Fitting a helical minibinder to bacterial initiation factor IF-3

The site on bacterial translation initiation factor IF-3 considered here poses a problem of mixed chemistry. Its strands expose aliphatic side chains among charged ones, with an alanine-rich loop and a largely polar helix alongside. A binder has to cover the nonpolar surface while leaving the nearby charges either solvated or paired.

The target sequence is: MEKDTKVMVNRKIRAKEVRLISETGEQLGILSLDKAIEMAEERGLDLVEVAPAATPPVCKIMDYGKYKYQQHKRAQESKKHQKVIHIKEIKLRPKTEEHDFQFKKEHVRKFLLDGNKVKVTVVFRGREMTHFEIGEELLNRMAKEVEGEGLIEQPPKKEGRNMTLLLVAKNHGQRKEKPKKEGLEDAKGQNE

The starting design, a minibinder of 63 residues, is: PSPEEREAMRIGMNIYAIVLDAAKNMSPSARRKFANEAVEFLLGMGYTPEQVERIRREVEAQQ

Modelled complex:
Amino acid sequence: MEKDTKVMVNRKIRAKEVRLISETGEQLGILSLDKAIEMAEERGLDLVEVAPAATPPVCKIMDYGKYKYQQHKRAQESKKHQKVIHIKEIKLRPKTEEHDFQFKKEHVRKFLLDGNKVKVTVVFRGREMTHFEIGEELLNRMAKEVEGEGLIEQPPKKEGRNMTLLLVAKNHGQRKEKPKKEGLEDAKGQNE
Amino acid sequence: PSPEEREAMRIGMNIYAIVLDAAKNMSPSARRKFANEAVEFLLGMGYTPEQVERIRREVEAQQ
Repeated sequence: MEKDTKVMVNRKIRAKEVRLISETGEQLGILSLDKAIEMAEERGLDLVEVAPAATPPVCKIMDYGKYKYQQHKRAQESKKHQKVIHIKEIKLRPKTEEHDFQFKKEHVRKFLLDGNKVKVTVVFRGREMTHFEIGEELLNRMAKEVEGEGLIEQPPKKEGRNMTLLLVAKNHGQRKEKPKKEGLEDAKGQNE
Repeated sequence: PSPEEREAMRIGMNIYAIVLDAAKNMSPSARRKFANEAVEFLLGMGYTPEQVERIRREVEAQQ
């Protein structure tokens, strides 16, 4: 399936009915597409798809222009940080044993504490490719267990024969605001 | 937290909860997929990863 992240808006939405969220975040129930668009227009706003795979799709009344601006800003900030911050990759298998998982997790934690972004990848082979949900749960678990050090920048996403999670260090953009003399004694930089 | 941050968090929590409720009768993997769609949408709205994680935690604790 195409992974283009374009969000459907107004008449581009292909559902007959939508589950509508108001501009103030309240659920308005399931309405026809036409009525939902009418309500958005009455407020001078747009109807934007939030969760298109849902049945019916979840949509929200909001300012689409502002949303696009925020997406553009988010992409610019991510691109800027990539130029000065290394992305470390940690690979797992769907059937990673508990001990190996914990070992890999400690490396993820260390990389996050060092200020890196971490790409955690589950690599599927052969018969394993029919069980992507196992990898997704493993990645969600990883994100949860390192939540003290890292936050999700990209949730688990299927990419060919792999599934990837992207994590960023907590306080990523604010890491250099305090004197870091003690930080120079950071973890031993030995090979993993 | 500022009044604006409180309101943003309320709205984000409602969006997330509504998406989860829409998927409540689906398989665990399908529900996680919809949850991840909501996470991506919230990030696109300008919520920080920290705010999104707090939203997830608080809403899921109520489930």

All structures and outcomes here are computed, with each effect judged from a predicted interface and none measured in a laboratory.

At the start, the binder's first helix lays Ile15, Ile18 and Val19 across the target's strands, reaching Ile21, Ala51 and Val58 among others. From its second helix, Phe41 and Met45 meet target Met62 and Tyr67, while its third helix touches target Leu151. Each variant is made from the best design so far and compared with it.

In the modelled complex, the G44Q variant binds far less favorably than the starting design. Binder Gly44, in the second helix, lies in light contact with target Tyr67, Gln70, Gln71 and Arg74. With glutamine there, the binder cannot be placed reliably, which suggests that the helices approach too closely to admit this side chain.

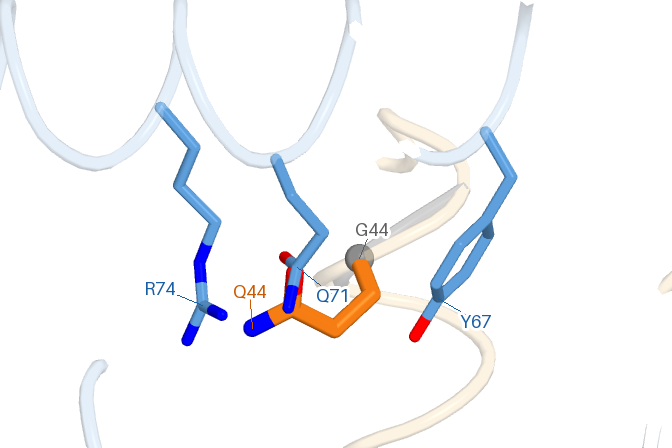
G44Q laid onto the earlier design's pose near target Tyr67, Gln71 and Arg74, with the old side chain gray, the new one orange and target residues blue. These views use one predicted model apiece and draw its polar contacts as dashes; some don't hold up in repeat predictions, and the text doesn't count them.

With G44M, the binder is predicted to grip the target far worse, and again no dependable binding arrangement emerges. Since a polar and a nonpolar replacement both fail, the likely cause is their bulk or the loss of glycine's backbone freedom. Gly44 stays.

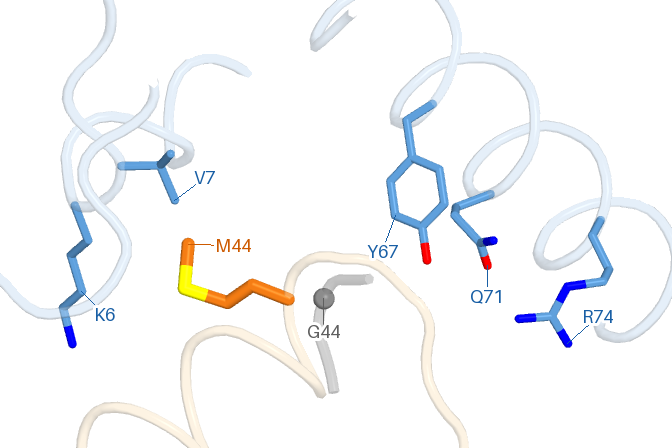
G44M with target Lys6, Val7, Tyr67, Gln71 and Arg74.

P49D seems neutral for predicted binding. Binder Pro49, in the third helix, rests against target Leu151, whereas aspartate finds no lasting partner. Contacts from binder Arg32, Asn36 and Glu50 to target Asn140, Pro155 and Leu151, respectively, also disappear, so they may contribute little. The substitution is not adopted.

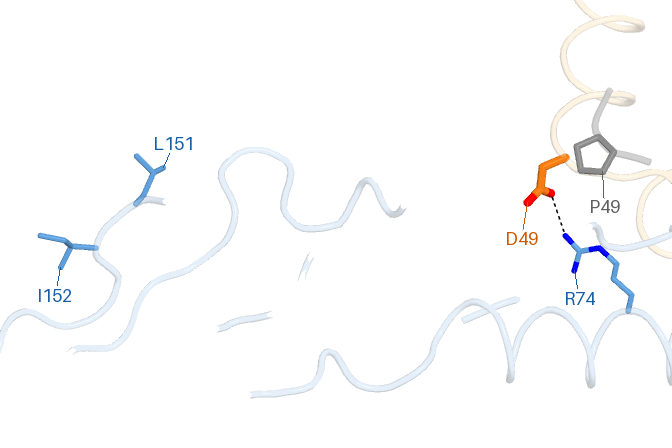
P49D with target Arg74, Leu151 and Ile152.

The computed consequence of E40L for complex formation is a large loss. Binder Glu40, in the second helix, forms a salt bridge with target Arg74, and the leucine variant has no reliable placement. Leucine cannot pair with the arginine's charge, which plausibly removes an interaction that orients this design. Glu40 is retained.

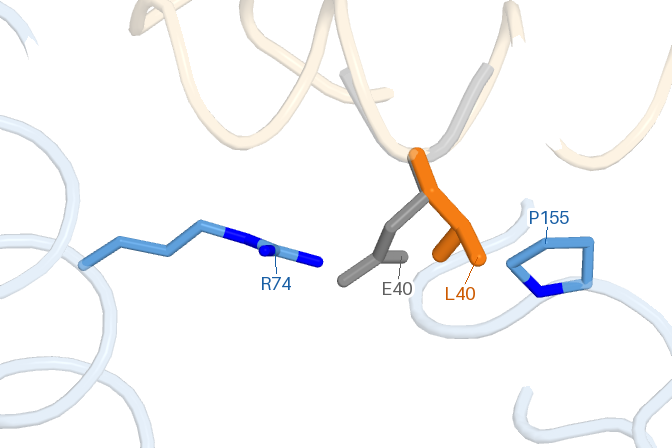
E40L laid onto the earlier design's pose, with target Arg74 and Pro155.

Predicted binding with M26K improves. Neither methionine nor lysine makes a persistent target contact from this binder loop position in these models, so the contacts do not explain the gain. The variant becomes the best design so far.

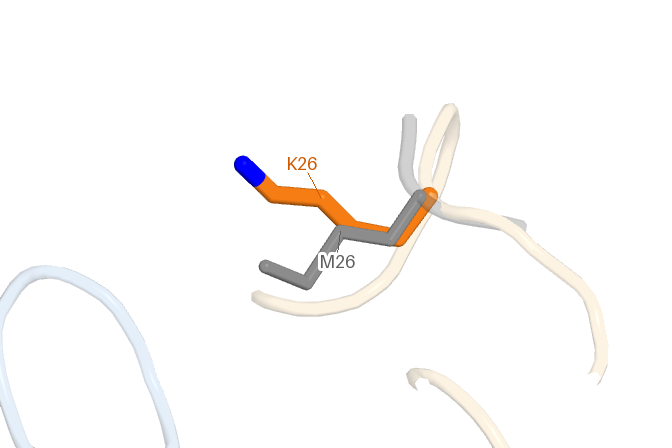
M26K, with the old binder laid onto the new pose and no target residue close enough to draw.

In the computed complex, the F34I variant binds more favorably than the best design so far. From the binder's second helix, both side chains lie against target Ala53 and Ala54. Because the partners are unchanged, the gain may come from shape, with a compact aliphatic group fitting this loop better than a broad ring. Ile34 is carried forward with Lys26.

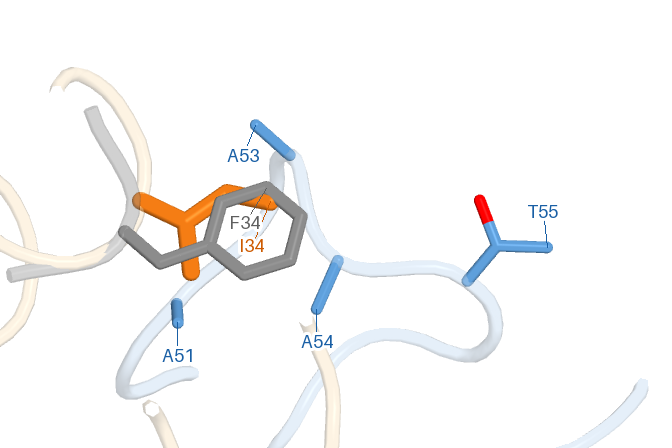
F34I with target Ala51, Ala53, Ala54 and Thr55.

With P49D, now made alongside Lys26 and Ile34, the binder is expected to grip the target better. Proline's contacts with target Leu151 and Val168 are lost, and aspartate makes no steady replacement. Binder Arg32 also leaves target Glu137 and Asn140, and binder Asn36 loses its hydrogen bond to that asparagine. These losses do not account for a gain, but the result shows that a substitution's effect can depend on the surrounding sequence. Asp49 is kept.

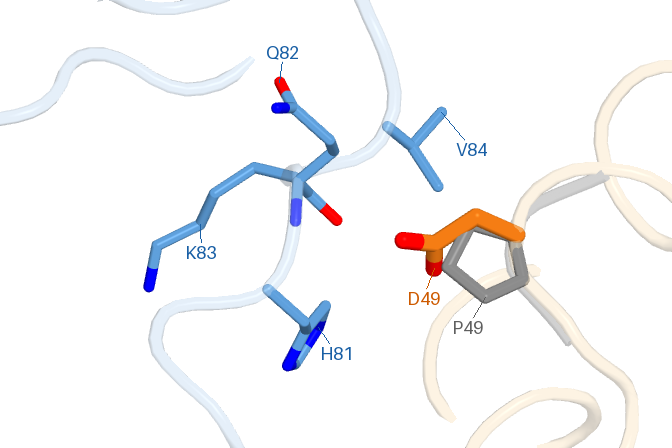
P49D, with the old binder laid onto the new pose, near target His81, Gln82, Lys83 and Val84.

E37Q appears to leave modelled binding unchanged. Binder Glu37, in the second helix, lies along target Ala51, Pro52 and Ala53 and hydrogen bonds to the Ala53 backbone. Glutamine does the same, suggesting that shape and hydrogen bonding matter more here than charge. Glu37 stays.

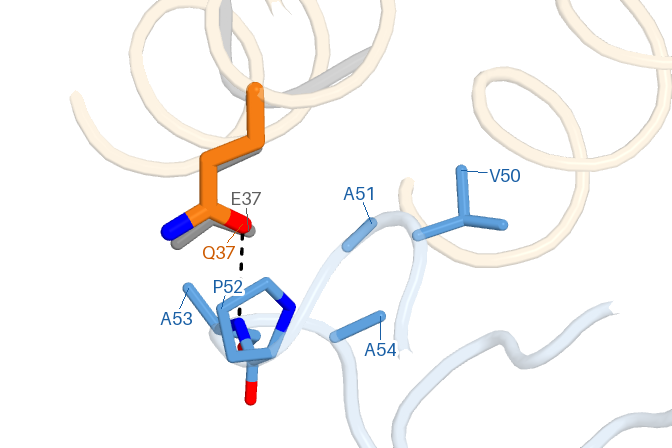
E37Q with target Val50, Ala51, Pro52, Ala53 and Ala54.

For S29A, the prediction is no real difference in complex formation. Neither residue engages the target from this position in the binder's second helix. Elsewhere, target Arg74 gains a backbone hydrogen bond from binder Tyr47 and a salt bridge with binder Asp49, without evident benefit. Ser29 is retained.

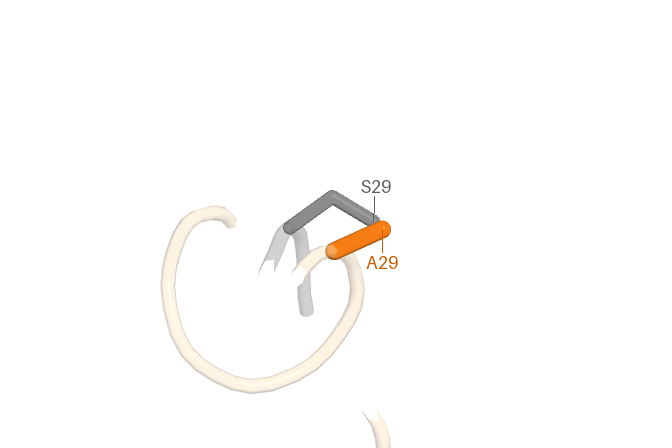
S29A, with no target residue close enough to draw.

Computed binding with I34G worsens. Glycine gives up the packing of binder Ile34 against target Ala53 and Ala54, and it may also loosen the helix. Taken with the phenylalanine result, this points to a preference for a nonpolar side chain of moderate size. Ile34 stays.

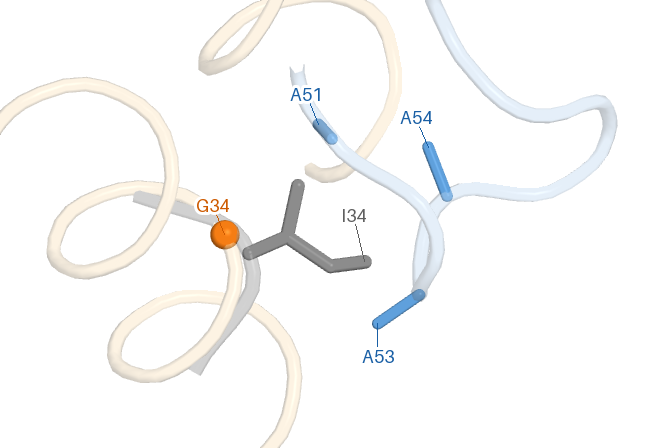
I34G with target Ala51, Ala53 and Ala54.

In the predicted complex, the I18T variant binds about as favorably as the best design so far. Threonine, in the binder's first helix, keeps isoleucine's contacts with target Arg19, Ile21 and Gln27. The binder shifts, however, and its Asp21 gains a salt bridge with target Arg19, which may offset the smaller nonpolar surface. The substitution is not carried forward.

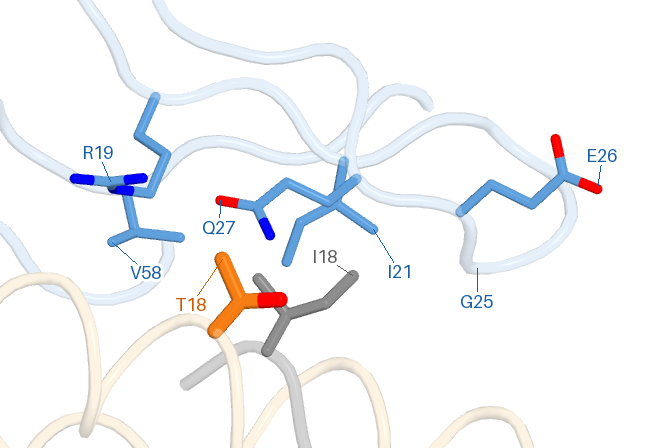
I18T with target Arg19, Ile21, Gly25, Glu26, Gln27 and Val58.

With A38G, the modelled grip on the target is about the same. Binder Ala38, in the second helix, only grazes target Val50. Glycine loses that touch, and binder Val19 parts from target Val58, so both contacts appear dispensable here. Ala38 remains.

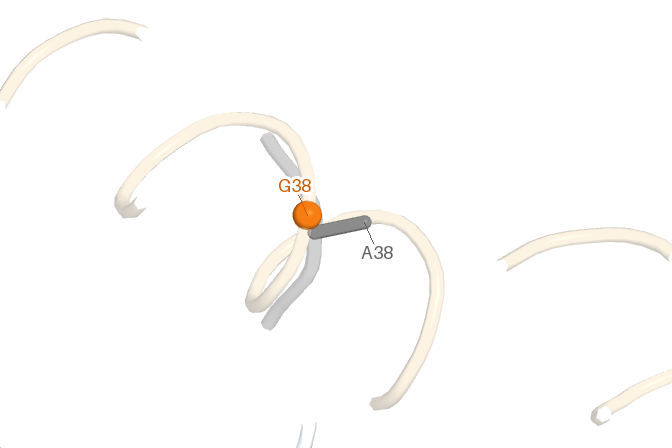
A38G, with no target residue near enough to be shown.

K26Q looks neutral for computed binding. In the best design so far, binder Lys26 now hydrogen bonds to target Thr55, whereas glutamine merely brushes target Ala53, Ala54 and Thr55. Neither that bond nor the positive charge therefore seems essential. Lys26 is kept.

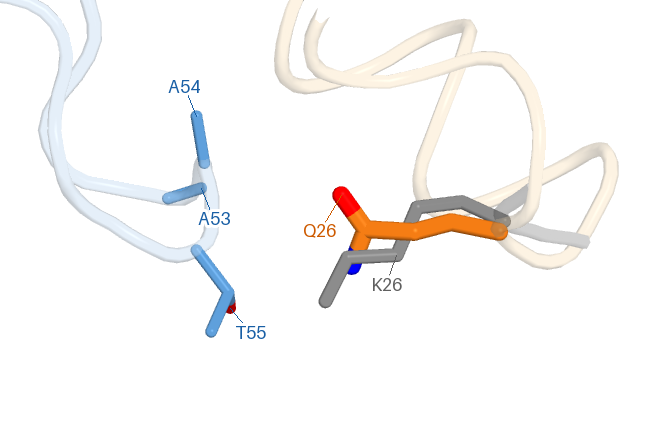
K26Q, with the old binder laid onto the new pose, near target Ala53, Ala54 and Thr55.

The predicted effect of A22R on complex formation is a loss. Binder Ala22, in the first helix, sits against target Arg19. Arginine keeps that contact, reaches target Val58 and hydrogen bonds to the backbone of target Thr55, but it also brings a positive charge close to Arg19. Repulsion probably outweighs the added contacts, and Ala22 stays.

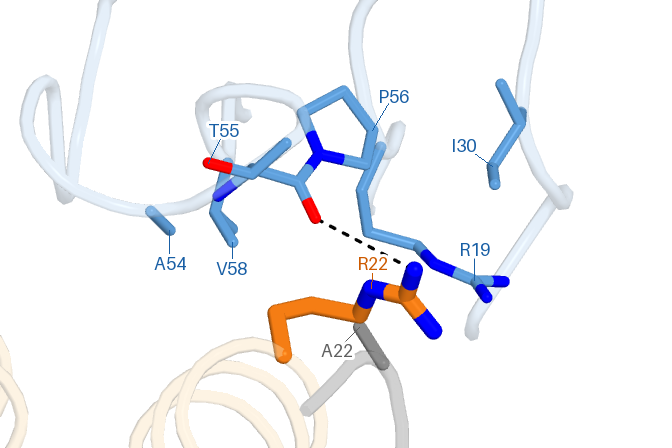
A22R with target Arg19, Ile30, Ala54, Thr55, Pro56 and Val58.

Modelled binding with D21E holds. Neither acidic side chain has a stable target partner from this position in the binder's first helix, so an extra methylene group has little to disturb. Asp21 is retained.

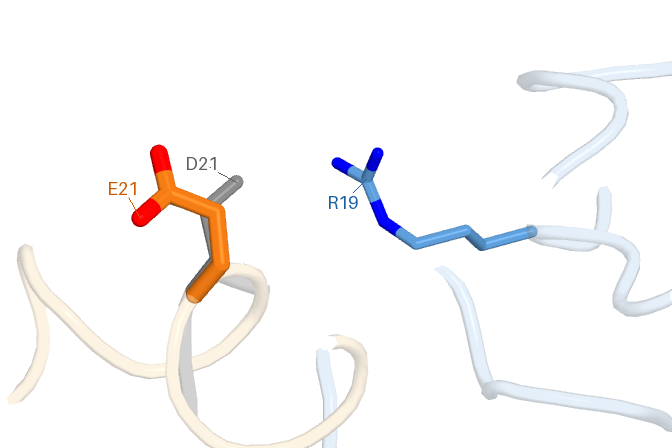
D21E with target Arg19.

In the modelled complex, the D21P variant binds less favorably than the best design so far. Proline, like aspartate, makes no lasting target contact, but the neighboring binder Ala22 loses its packing against target Arg19. Proline lacks the amide hydrogen that a regular helix needs, so it probably acts by distorting the backbone. It is not adopted.

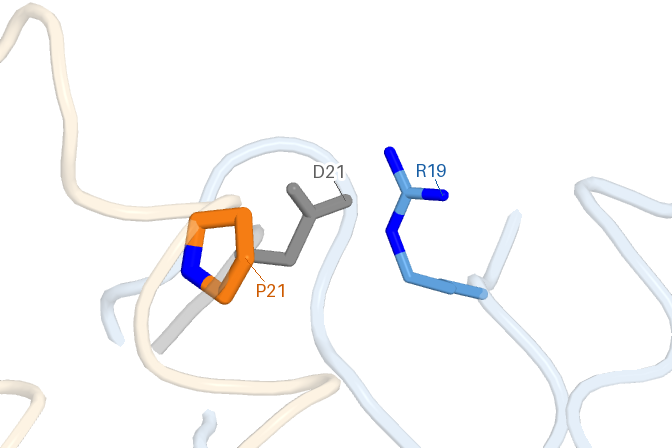
D21P with target Arg19.

The best design overall carries M26K, F34I and P49D. It is predicted to bind far better than the starting design, and its interface is modelled with confidence.

Its sequence is: PSPEEREAMRIGMNIYAIVLDAAKNKSPSARRKIANEAVEFLLGMGYTDEQVERIRREVEAQQ

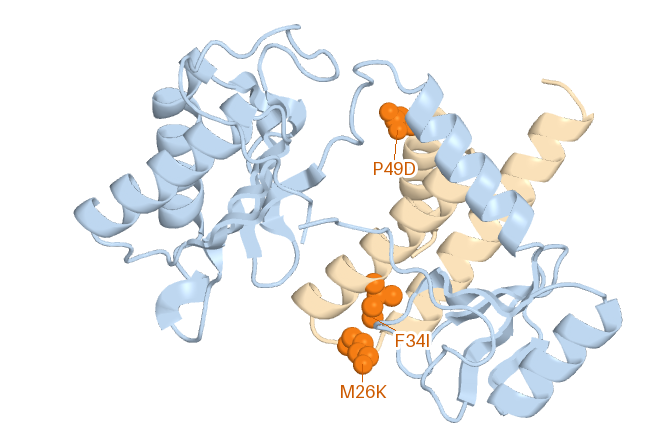
The whole final complex, with the target pale blue, the binder pale orange and the side chains that differ from the start as orange spheres.

The predictions favor a binder that meets this target with a largely nonpolar face on two helices. On the first, Ile11 touches target Thr24, while Ile15, Ile18 and Val19 cover the strands around target Ile21, Ala51 and Val58. On the second, Phe41 and Met45 together cover target Val48, Val50, Met62 and Tyr67, and Leu43 lies against target Arg74. Of these binder positions only 18 is varied, and it tolerates threonine. Against the target's alanine-rich loop, the models prefer isoleucine to phenylalanine or glycine at binder position 34 and accept glutamate or glutamine at 37.

The predictions also favor small residues at binder positions 44 and 22, and glutamate over leucine at 40, although its salt bridge is not a steady feature of the final interface. Lysine or glutamine suits position 26, and aspartate suits 49 once Lys26 and Ile34 are present, for reasons the contacts leave open. The models argue against a long side chain in place of Gly44, an arginine facing target Arg19, and a proline at binder position 21 within the first helix.